Antibody recognition of a gamma-butyrobetaine hydroxylase-like domain

The target is a bacterial protein containing a gamma-butyrobetaine hydroxylase-like N-terminal domain. Its site combines a loop bearing glutamate and tryptophan, a helix with charged side chains, and a segment near the N-terminus. Everything said here about contacts and binding comes from computed structures, not from measurement.

Target sequence: MGLLDKIQPKKPQPKPTALSFDDDGNLLVRWDDGRESKFPPRWLRARCPCAECVEEWSGRRMVDEAQVKVDVKPQGMDEVGRYAMQVRWSDGHDTGIYSWDYLLKIRDEQP

Starting antibody Fv, numbered sequentially along each chain: VH: QITLKESGPTLVKPTQTLTLTCTVSGFSLTTHGVHWIRQPPGKALEWLGVILRKGELKYNAAFMSRLTITKDNSKNQVVLTMNNMDPVDTATYYCARLDRIIRGFDYWGQGTLVTVSS VL: DIQMTQSPSSLSASVGDRVTITCKASQDIDDKLAWYQQKPGKAPKLLIYDASYWYTGVPDRFSGSGYGTDFTFTISSLQPEDIATYFCQQLSDNSLTFGQGTKLEIK

Predicted complex (target, then binder):
């Protein structure tokens, strides 16, 4: 067991190669490391990263998933630059910009 | 394009008050706070404080008795005032933006060197 | 305040070498650590956030690892343009403390 085993560099950070919404409103992400993610709409909406949904100093989420309507659906998506998407939600919320870096972080949060 | 730029005097005499202005572009002061960070020559960066998007203030305890941070959202300006300057306060002063999701200072001004001497 | 102890304070290496810099936090900060590169006369640039994630545009030869109190930053194959001072920073508490820096030079 080598000393460096604990400090091995992480493999290159995966990036999305395709994004789409399925018929149930799940965000489907294909990654360049060969993995695929499926983010349910209510789960994704509760993780909106905008200034209204995240407390600035602490980083605490201000929206609990239980407070999001069970039938929330994405109504559209727009690319922002080359590294993010903005989602328009059926509850009228449209201020969230989900960057590829952020999608990767929440991929890591899924069981 | 997101930018921050510091402006103000580059020479201050001991006991005087330093006033620096950070002018931002490409984002709103209502969506992100602005932090002040300094670096004495050849030394570590020191976080001074922040004015948050809703106007709440946080200060480094070591400096809080001498610091005031204010802002004008409509002018895209954040102002640092630091009282009772001493030669040890000679440093490059930066304003910077902290991204809460990334948890890092992703945008910095170019910095302004402030020299405190007689 | 959480203290960040960075080592080494300076380092000389050859182009192509693997370079390793460490930071140790005085208390548990989970993964709330960033690494910055600062070239002379310039503002710092964010390289690594949350201990191990690359910021946008950062070459993959830079990497970070660690959790808790012990953190490592690695350049897998040193390039001439990597001459800089490197800093860690904790973002776990209200002090937002930086490490004292590691000055990296090419021999």
């Amino acid at each position: 067991m080598g000393l460096l085993d604990k400090i091995q560099p992480k493999k290159p950070q995966p990036k999305p190669t395709a994004l789409s919404f399925d018929d149930d409103g799940n965000l489907l992400v294909r990654w360049d490391d060969g993995r695929e993610s499926k983010f349910p709409p209510r789960w994704l909406r509760a993780r909106c990263p905008c200034a209204e949904c995240v407390e600035e100093w602490s980083g605490r989420r201000m929206v609990d998933e239980a407070q999001v309507k069970v039938d929330v659906k994405p109504q559209g998506m727009d690319e922002v630059g080359r590294y993010a998407m903005q989602v328009r939600w059926s509850d009228g919320h449209d201020t969230g910009i989900y960057s590829w870096d952020y999608l990767l972080k929440i991929r890591d949060e899924q069981p | 394009q997101i930018t921050l730029k510091e402006s103000g005097p580059t020479l201050v005499k001991p006991t005087q008050t330093l006033t620096l202005t950070c002018t931002v572009s490409g984002f709103s002061l209502t969506t992100h706070g602005v932090h002040w960070i300094r670096q004495p020559p050849g030394k570590a960066l020191e976080w001074l404080g922040v004015i948050l998007r809703k106007g709440e203030l946080k200060y480094n305890a070591a400096f809080m008795s001498r610091l005031t941070i204010t802002k004008d959202n409509s002018k895209n300006q954040v102002v640092l005032t630091m009282n009772n300057m001493d030669p040890v306060d000679t440093a490059t002063y930066y304003c910077a933006r902290l991204d809460r999701i990334i948890r890092g200072f992703d945008y910095w001004g170019q910095g302004t060197l402030v020299t405190v001497s007689s | 305040d959480i203290q960040m102890t960075q080592s080494p304070s300076s380092l000389s290496a050859s182009v192509g070498d693997r370079v390793t810099i460490t930071c140790k936090a005085s208390q548990d900060i989970d993964d709330k650590l960033a690494w910055y590169q600062q070239k002379p006369g310039k503002a710092p640039k964010l390289l690594i956030y949350d201990a191990s994630y690359w910021y946008t545009g950062v070459p993959d030869r830079f990497s970070g690892s660690g959790y808790g109190t012990d953190f490592t930053f690695t350049i897998s194959s040193l390039q001439p343009e990597d001459i800089a001072t490197y800093f860690c920073q904790q973002l776990s508490d209200n002090s937002l403390t930086f490490g004292q820096g590691t000055k990296l030079e090419i021999k």

Initially, VH gathers around target Glu56 and Trp57, while CDR-L2 of VL meets target Gln13 and the helix around Lys105. Each candidate is built on and compared with the baseline, the best design so far.

VH Leu52Ile + Arg100Trp is predicted to destabilize the complex. In the baseline, Leu52 of CDR-H2 rests against target Glu56 and Trp57, and Arg100 of CDR-H3 touches the same glutamate. The candidate cannot be placed reliably on the target, so its contacts are unknown and neither edit can be singled out.

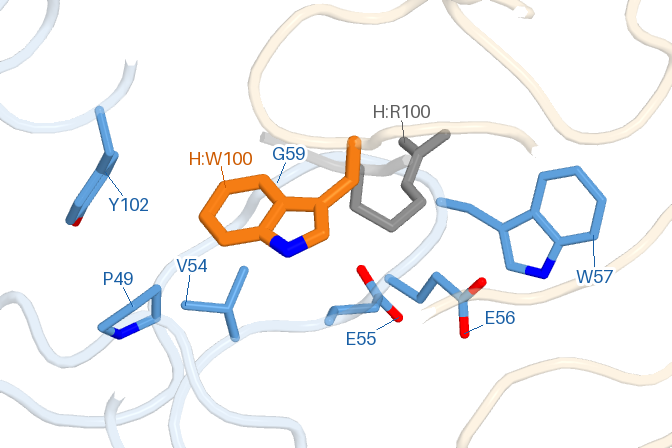
VH Arg100Trp near target Val54, Glu56 and Trp57, with the old side chain gray, the new one orange and target residues blue. The close-ups each come from a single predicted structure, whose polar contacts are dashed; only those that persist from model to model count as bonds in the text.

With VH Gly33Pro + Val50Thr, predicted binding goes down sharply. The backbone of Gly33 in CDR-H1 hydrogen-bonds to target Glu56, and VH Val50 lies against target Trp57. No dependable arrangement emerges after the edits. Proline lacks an amide hydrogen and threonine adds polarity beside an aromatic ring, so either could be responsible.

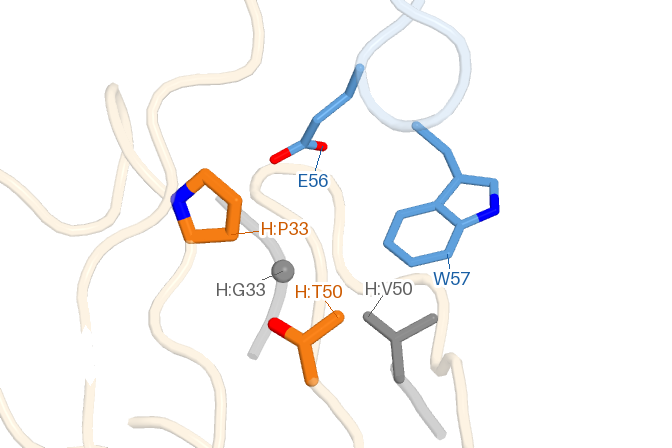
VH Gly33Pro + Val50Thr beside target Glu56 and Trp57.

In a word, the prediction for VL Trp54Gln is neutral. The CDR-L2 tryptophan lies along target Lys10 through Gln13. Glutamine touches only Gln13 but keeps the backbone hydrogen bond to it, suggesting that the large ring adds little. The baseline stays as it is.

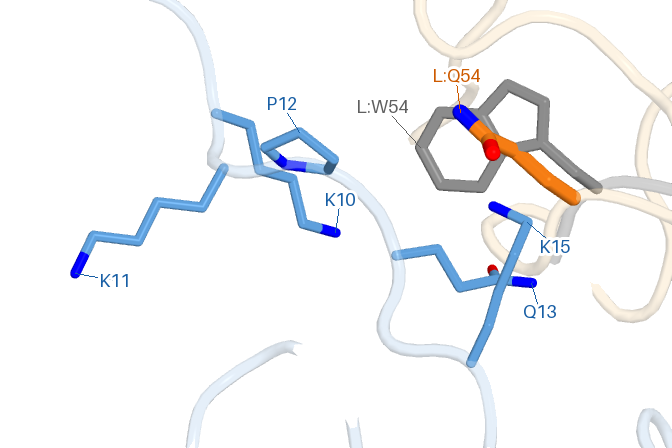
VL Trp54Gln beside target Lys10, Pro12 and Gln13.

Following VH Leu52Tyr, the modelled complex is far less stable. Leucine fits against target Glu56 and Trp57, whereas the tyrosine variant yields no trustworthy structure of the complex. The space may be too tight for a long, rigid ring.

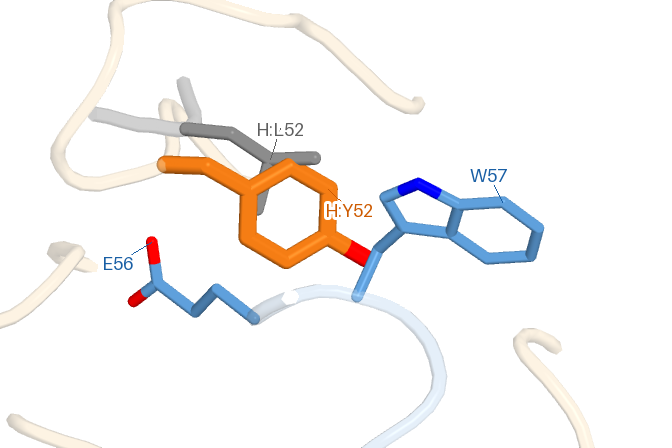
VH Leu52Tyr beside target Glu56 and Trp57.

The predicted effect of VH Ile101Val on binding is favorable, and this candidate becomes the baseline. Both CDR-H3 residues nestle against target Pro49, Val54 and Tyr102 and bond through the backbone to target Lys105. Elsewhere, VL Tyr49 gains contact with target Lys105 and VL Tyr53 with target Asp108, while VH Glu56 no longer sits near the like-charged target Glu55. The smaller side chain may let the whole Fv settle more comfortably.

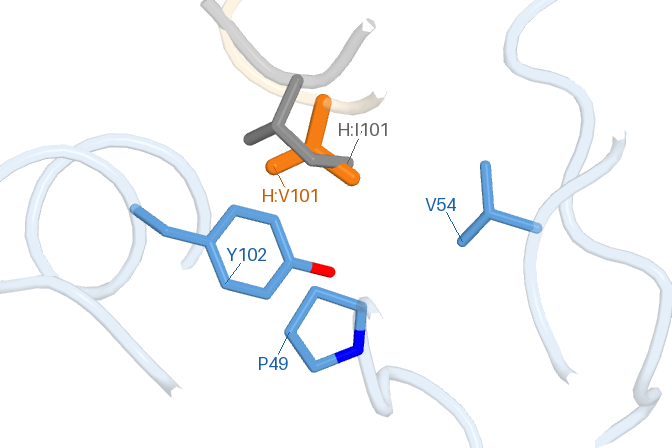
VH Ile101Val beside target Pro49, Val54 and Tyr102.

VH Arg53Gly leaves the computed stability about unchanged and is not carried forward. This CDR-H2 arginine touches target Ala51 and Glu56 and hydrogen-bonds to the Ala51 backbone. Glycine retains only the main-chain bond to target Glu56, while VH Arg100 shifts its hydrogen bond from the backbone of target Pro49 to that of Val54. The side chain at VH 53 appears dispensable.

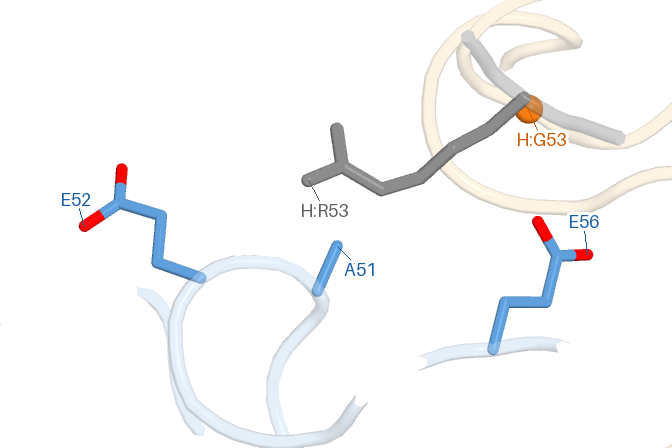
VH Arg53Gly beside target Ala51, Glu52 and Glu56.

With VH Lys58Phe + Arg103Lys, expected binding falls steeply. Phenylalanine in CDR-H2 preserves the lysine's contact with target Trp57. In CDR-H3, the baseline's Arg103 hydrogen-bonds to the backbone of target Glu56 and Trp57, but lysine reaches only Trp57. A branched guanidinium group may span this loop better than an amine, although the paired edits leave the cause open.

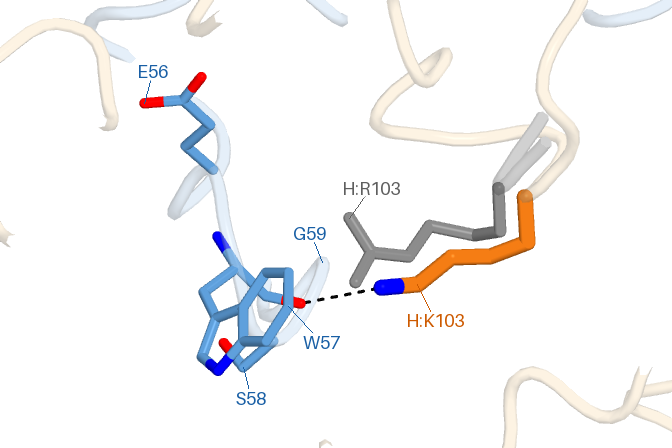
VH Arg103Lys beside target Glu56 through Gly59.

Summed up in a word, VH Gly33Ser + VL Asn94Asp is predicted to be worse. Serine still bonds to target Glu56, but the bond from the VH backbone is gone. Aspartate in CDR-L3 keeps the hydrogen bond to target Trp57 and loses the packing. VH Arg100 also leaves target Cys50 and Ala51, suggesting that one or both edits disturb the seating of the loop.

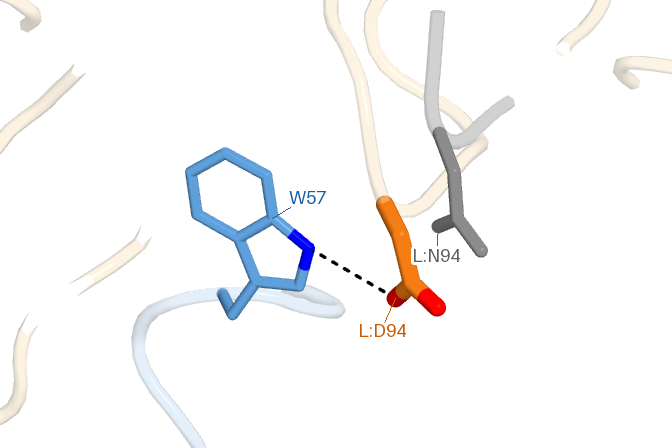
VL Asn94Asp beside target Trp57.

Following VL Asp50Leu + Asn94Trp, the complex is predicted to be less stable. Leucine in CDR-L2 replaces a salt bridge to target Lys105 with simple packing, and the new tryptophan touches target Trp57 without asparagine's hydrogen bond. Target Lys105 also loses its contacts with VH Val101 and VL Tyr49. Removing its charge partner is a plausible cost, though that edit is not tested alone.

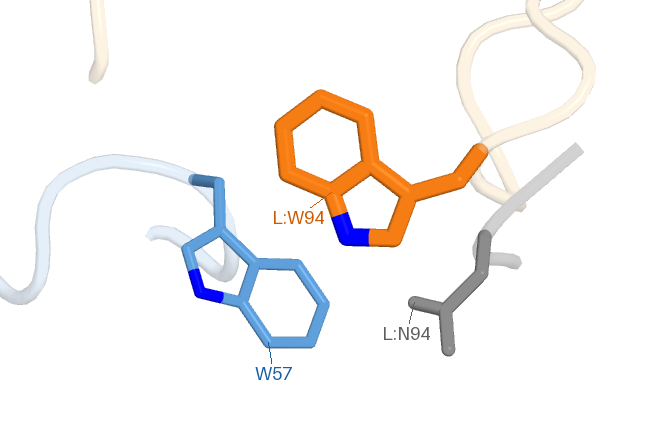
VL Asn94Trp beside target Trp57.

The computed effect of VH Leu52Ile alone is strongly detrimental. Leucine's fit against target Glu56 and Trp57 gives way to a complex too uncertain to interpret. Isoleucine is the same size but branches nearer the backbone. Together with the tyrosine result, this suggests that shape matters here beyond hydrophobicity.

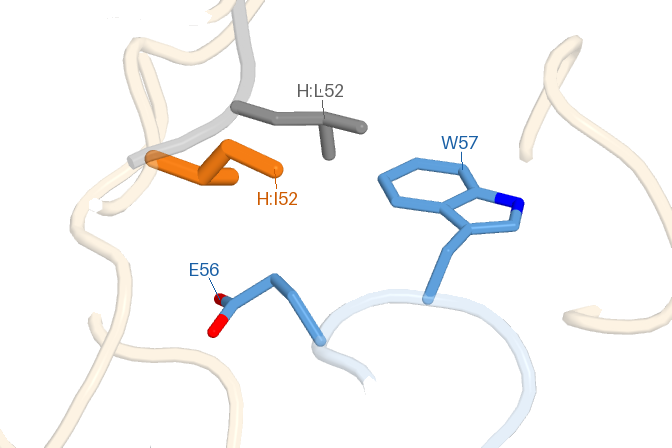
VH Leu52Ile beside target Glu56 and Trp57.

VH Gly33Lys + Arg103Ser greatly destabilizes the modelled complex. Both original residues hydrogen-bond to the target loop, Gly33 to Glu56 and Arg103 to the backbone of Glu56 and Trp57. The new contacts cannot be assigned with confidence. Lysine may crowd the loop, and serine may be too short to reach it.

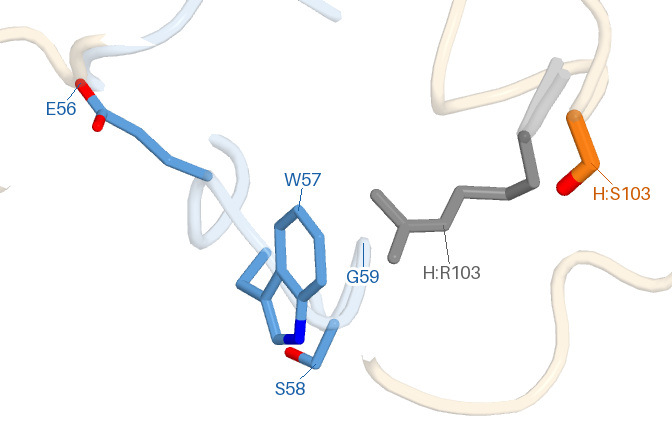
VH Arg103Ser beside target Glu56 through Gly59.

With VH Arg100Phe + VL Tyr49Phe, predicted binding goes down. The arginine bonds to the backbone of target Pro49 and lies along Cys50, Ala51 and Val54, whereas phenylalanine merely touches target Val54 and Glu56. At VL framework position 49, removing the hydroxyl ends hydrogen bonding and packing with target Asp101, leaving contact with Lys105. Either lost polar attachment could explain the decline.

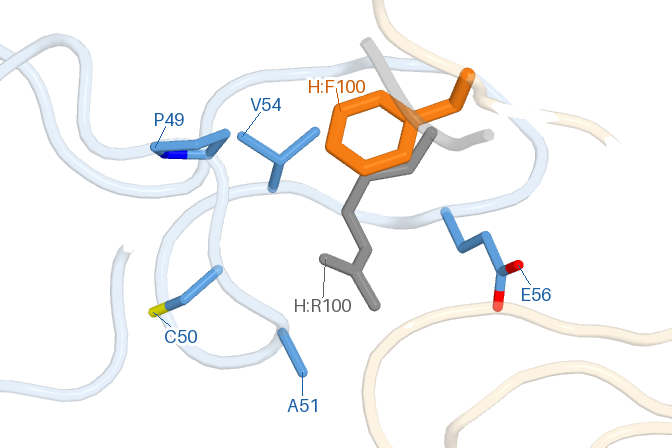
VH Arg100Phe beside target Pro49, Cys50, Ala51, Val54 and Glu56.

The one-word prediction for VL Trp54Gln + Asp93Gly is better, and both edits enter the baseline. Glutamine again keeps the backbone bond to target Gln13. Asp93 in CDR-L3 has no consistent target contact, and glycine only grazes target Trp57. VL Asp60 gains contact with target Pro12, while VL Asn94 lets go of Trp57. Since Trp54Gln alone is neutral on an earlier baseline, the glycine or the combination may matter, but the contacts do not explain the gain.

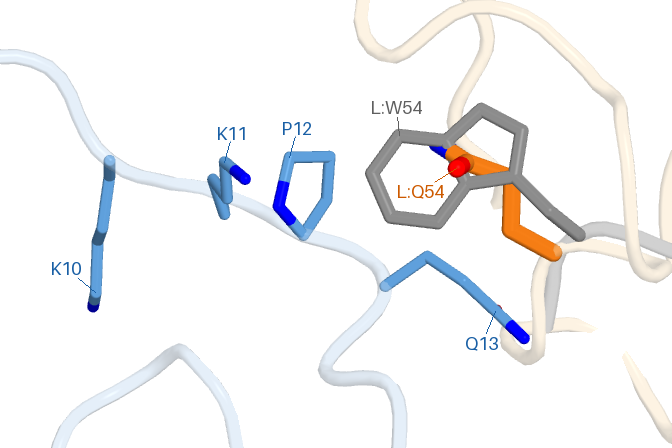
VL Trp54Gln beside target Lys10 through Gln13.

Following VH Ile102Lys + VL Tyr49Trp, the modelled complex is more stable, and the pair is carried forward. The CDR-H3 isoleucine simply leans on target Asp101 and Tyr102, whereas lysine forms a salt bridge with Asp101 and a hydrogen bond to target Ser99. The VL tryptophan still hydrogen-bonds to target Asp101 and extends the packing to Tyr102. Both edits appear to suit this acidic and aromatic patch, although VH Val101 loses its backbone bond to target Lys105. Their separate contributions are unknown.

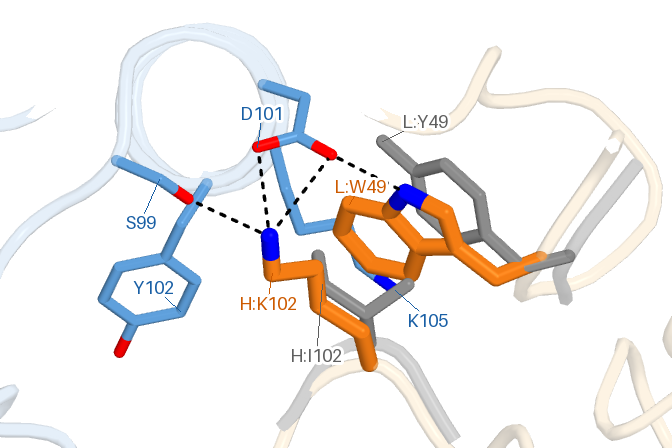
VH Ile102Lys + VL Tyr49Trp beside target Ser99, Asp101, Tyr102 and Lys105.

VL Tyr53Trp is expected to destabilize the complex. Either CDR-L2 ring covers target Leu104, Lys105 and Asp108, but only tyrosine hydrogen-bonds to Asp108. Its hydroxyl seems more useful than extra aromatic surface, and tyrosine is retained.

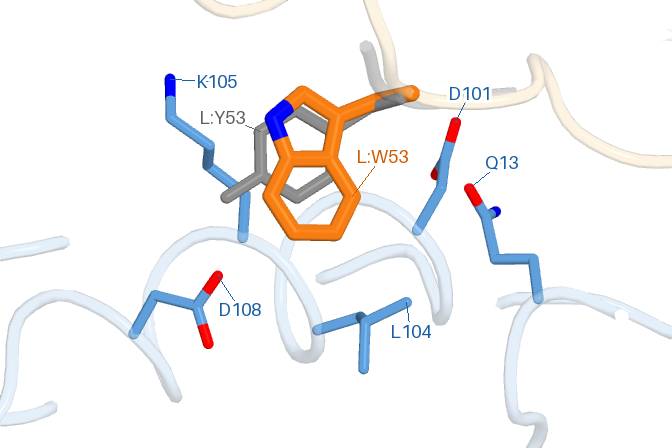
VL Tyr53Trp beside target Leu104, Lys105 and Asp108.

The best design overall carries VH Ile101Val + Ile102Lys and VL Tyr49Trp + Trp54Gln + Asp93Gly. Its predicted binding is far better than that of the starting Fv, and its interface is modelled with confidence.

Its sequence: VH: QITLKESGPTLVKPTQTLTLTCTVSGFSLTTHGVHWIRQPPGKALEWLGVILRKGELKYNAAFMSRLTITKDNSKNQVVLTMNNMDPVDTATYYCARLDRVKRGFDYWGQGTLVTVSS VL: DIQMTQSPSSLSASVGDRVTITCKASQDIDDKLAWYQQKPGKAPKLLIWDASYQYTGVPDRFSGSGYGTDFTFTISSLQPEDIATYFCQQLSGNSLTFGQGTKLEIK

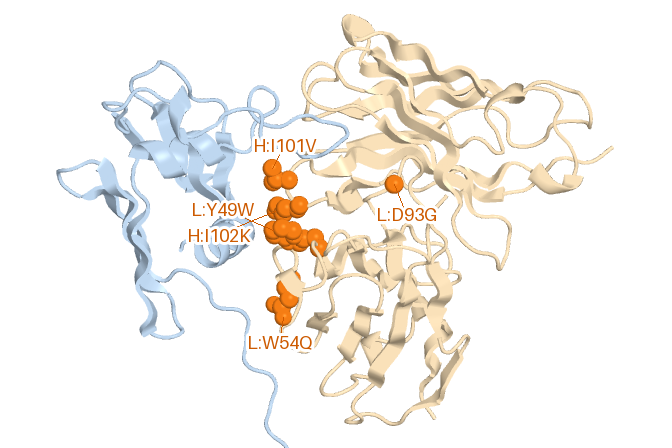
The whole final complex, with the target pale blue, the binder pale orange and side chains that differ from the start as orange spheres.

At the target's Glu56 and Trp57 loop, the predictions favor a close fit and hydrogen bonds involving the backbone. The clearest preference is for leucine at VH 52, where isoleucine and tyrosine both fare badly. Paired edits also support keeping glycine at VH 33, valine at VH 50 and arginine at VH 100 and 103. Against target Pro49, Val54 and Tyr102, the smaller valine is preferred to isoleucine at VH 101.

Along the target helix, the predictions favor complementary charges and rings that donate hydrogen bonds: VH Lys102 together with VL Trp49 for target Asp101, VL Asp50 for target Lys105, and VL Tyr53 for target Asp108. VH 53 and VL 54 tolerate smaller residues that preserve their backbone bonds. The changes to avoid are those that crowd the target loop or trade a well-placed polar partner for nonpolar bulk.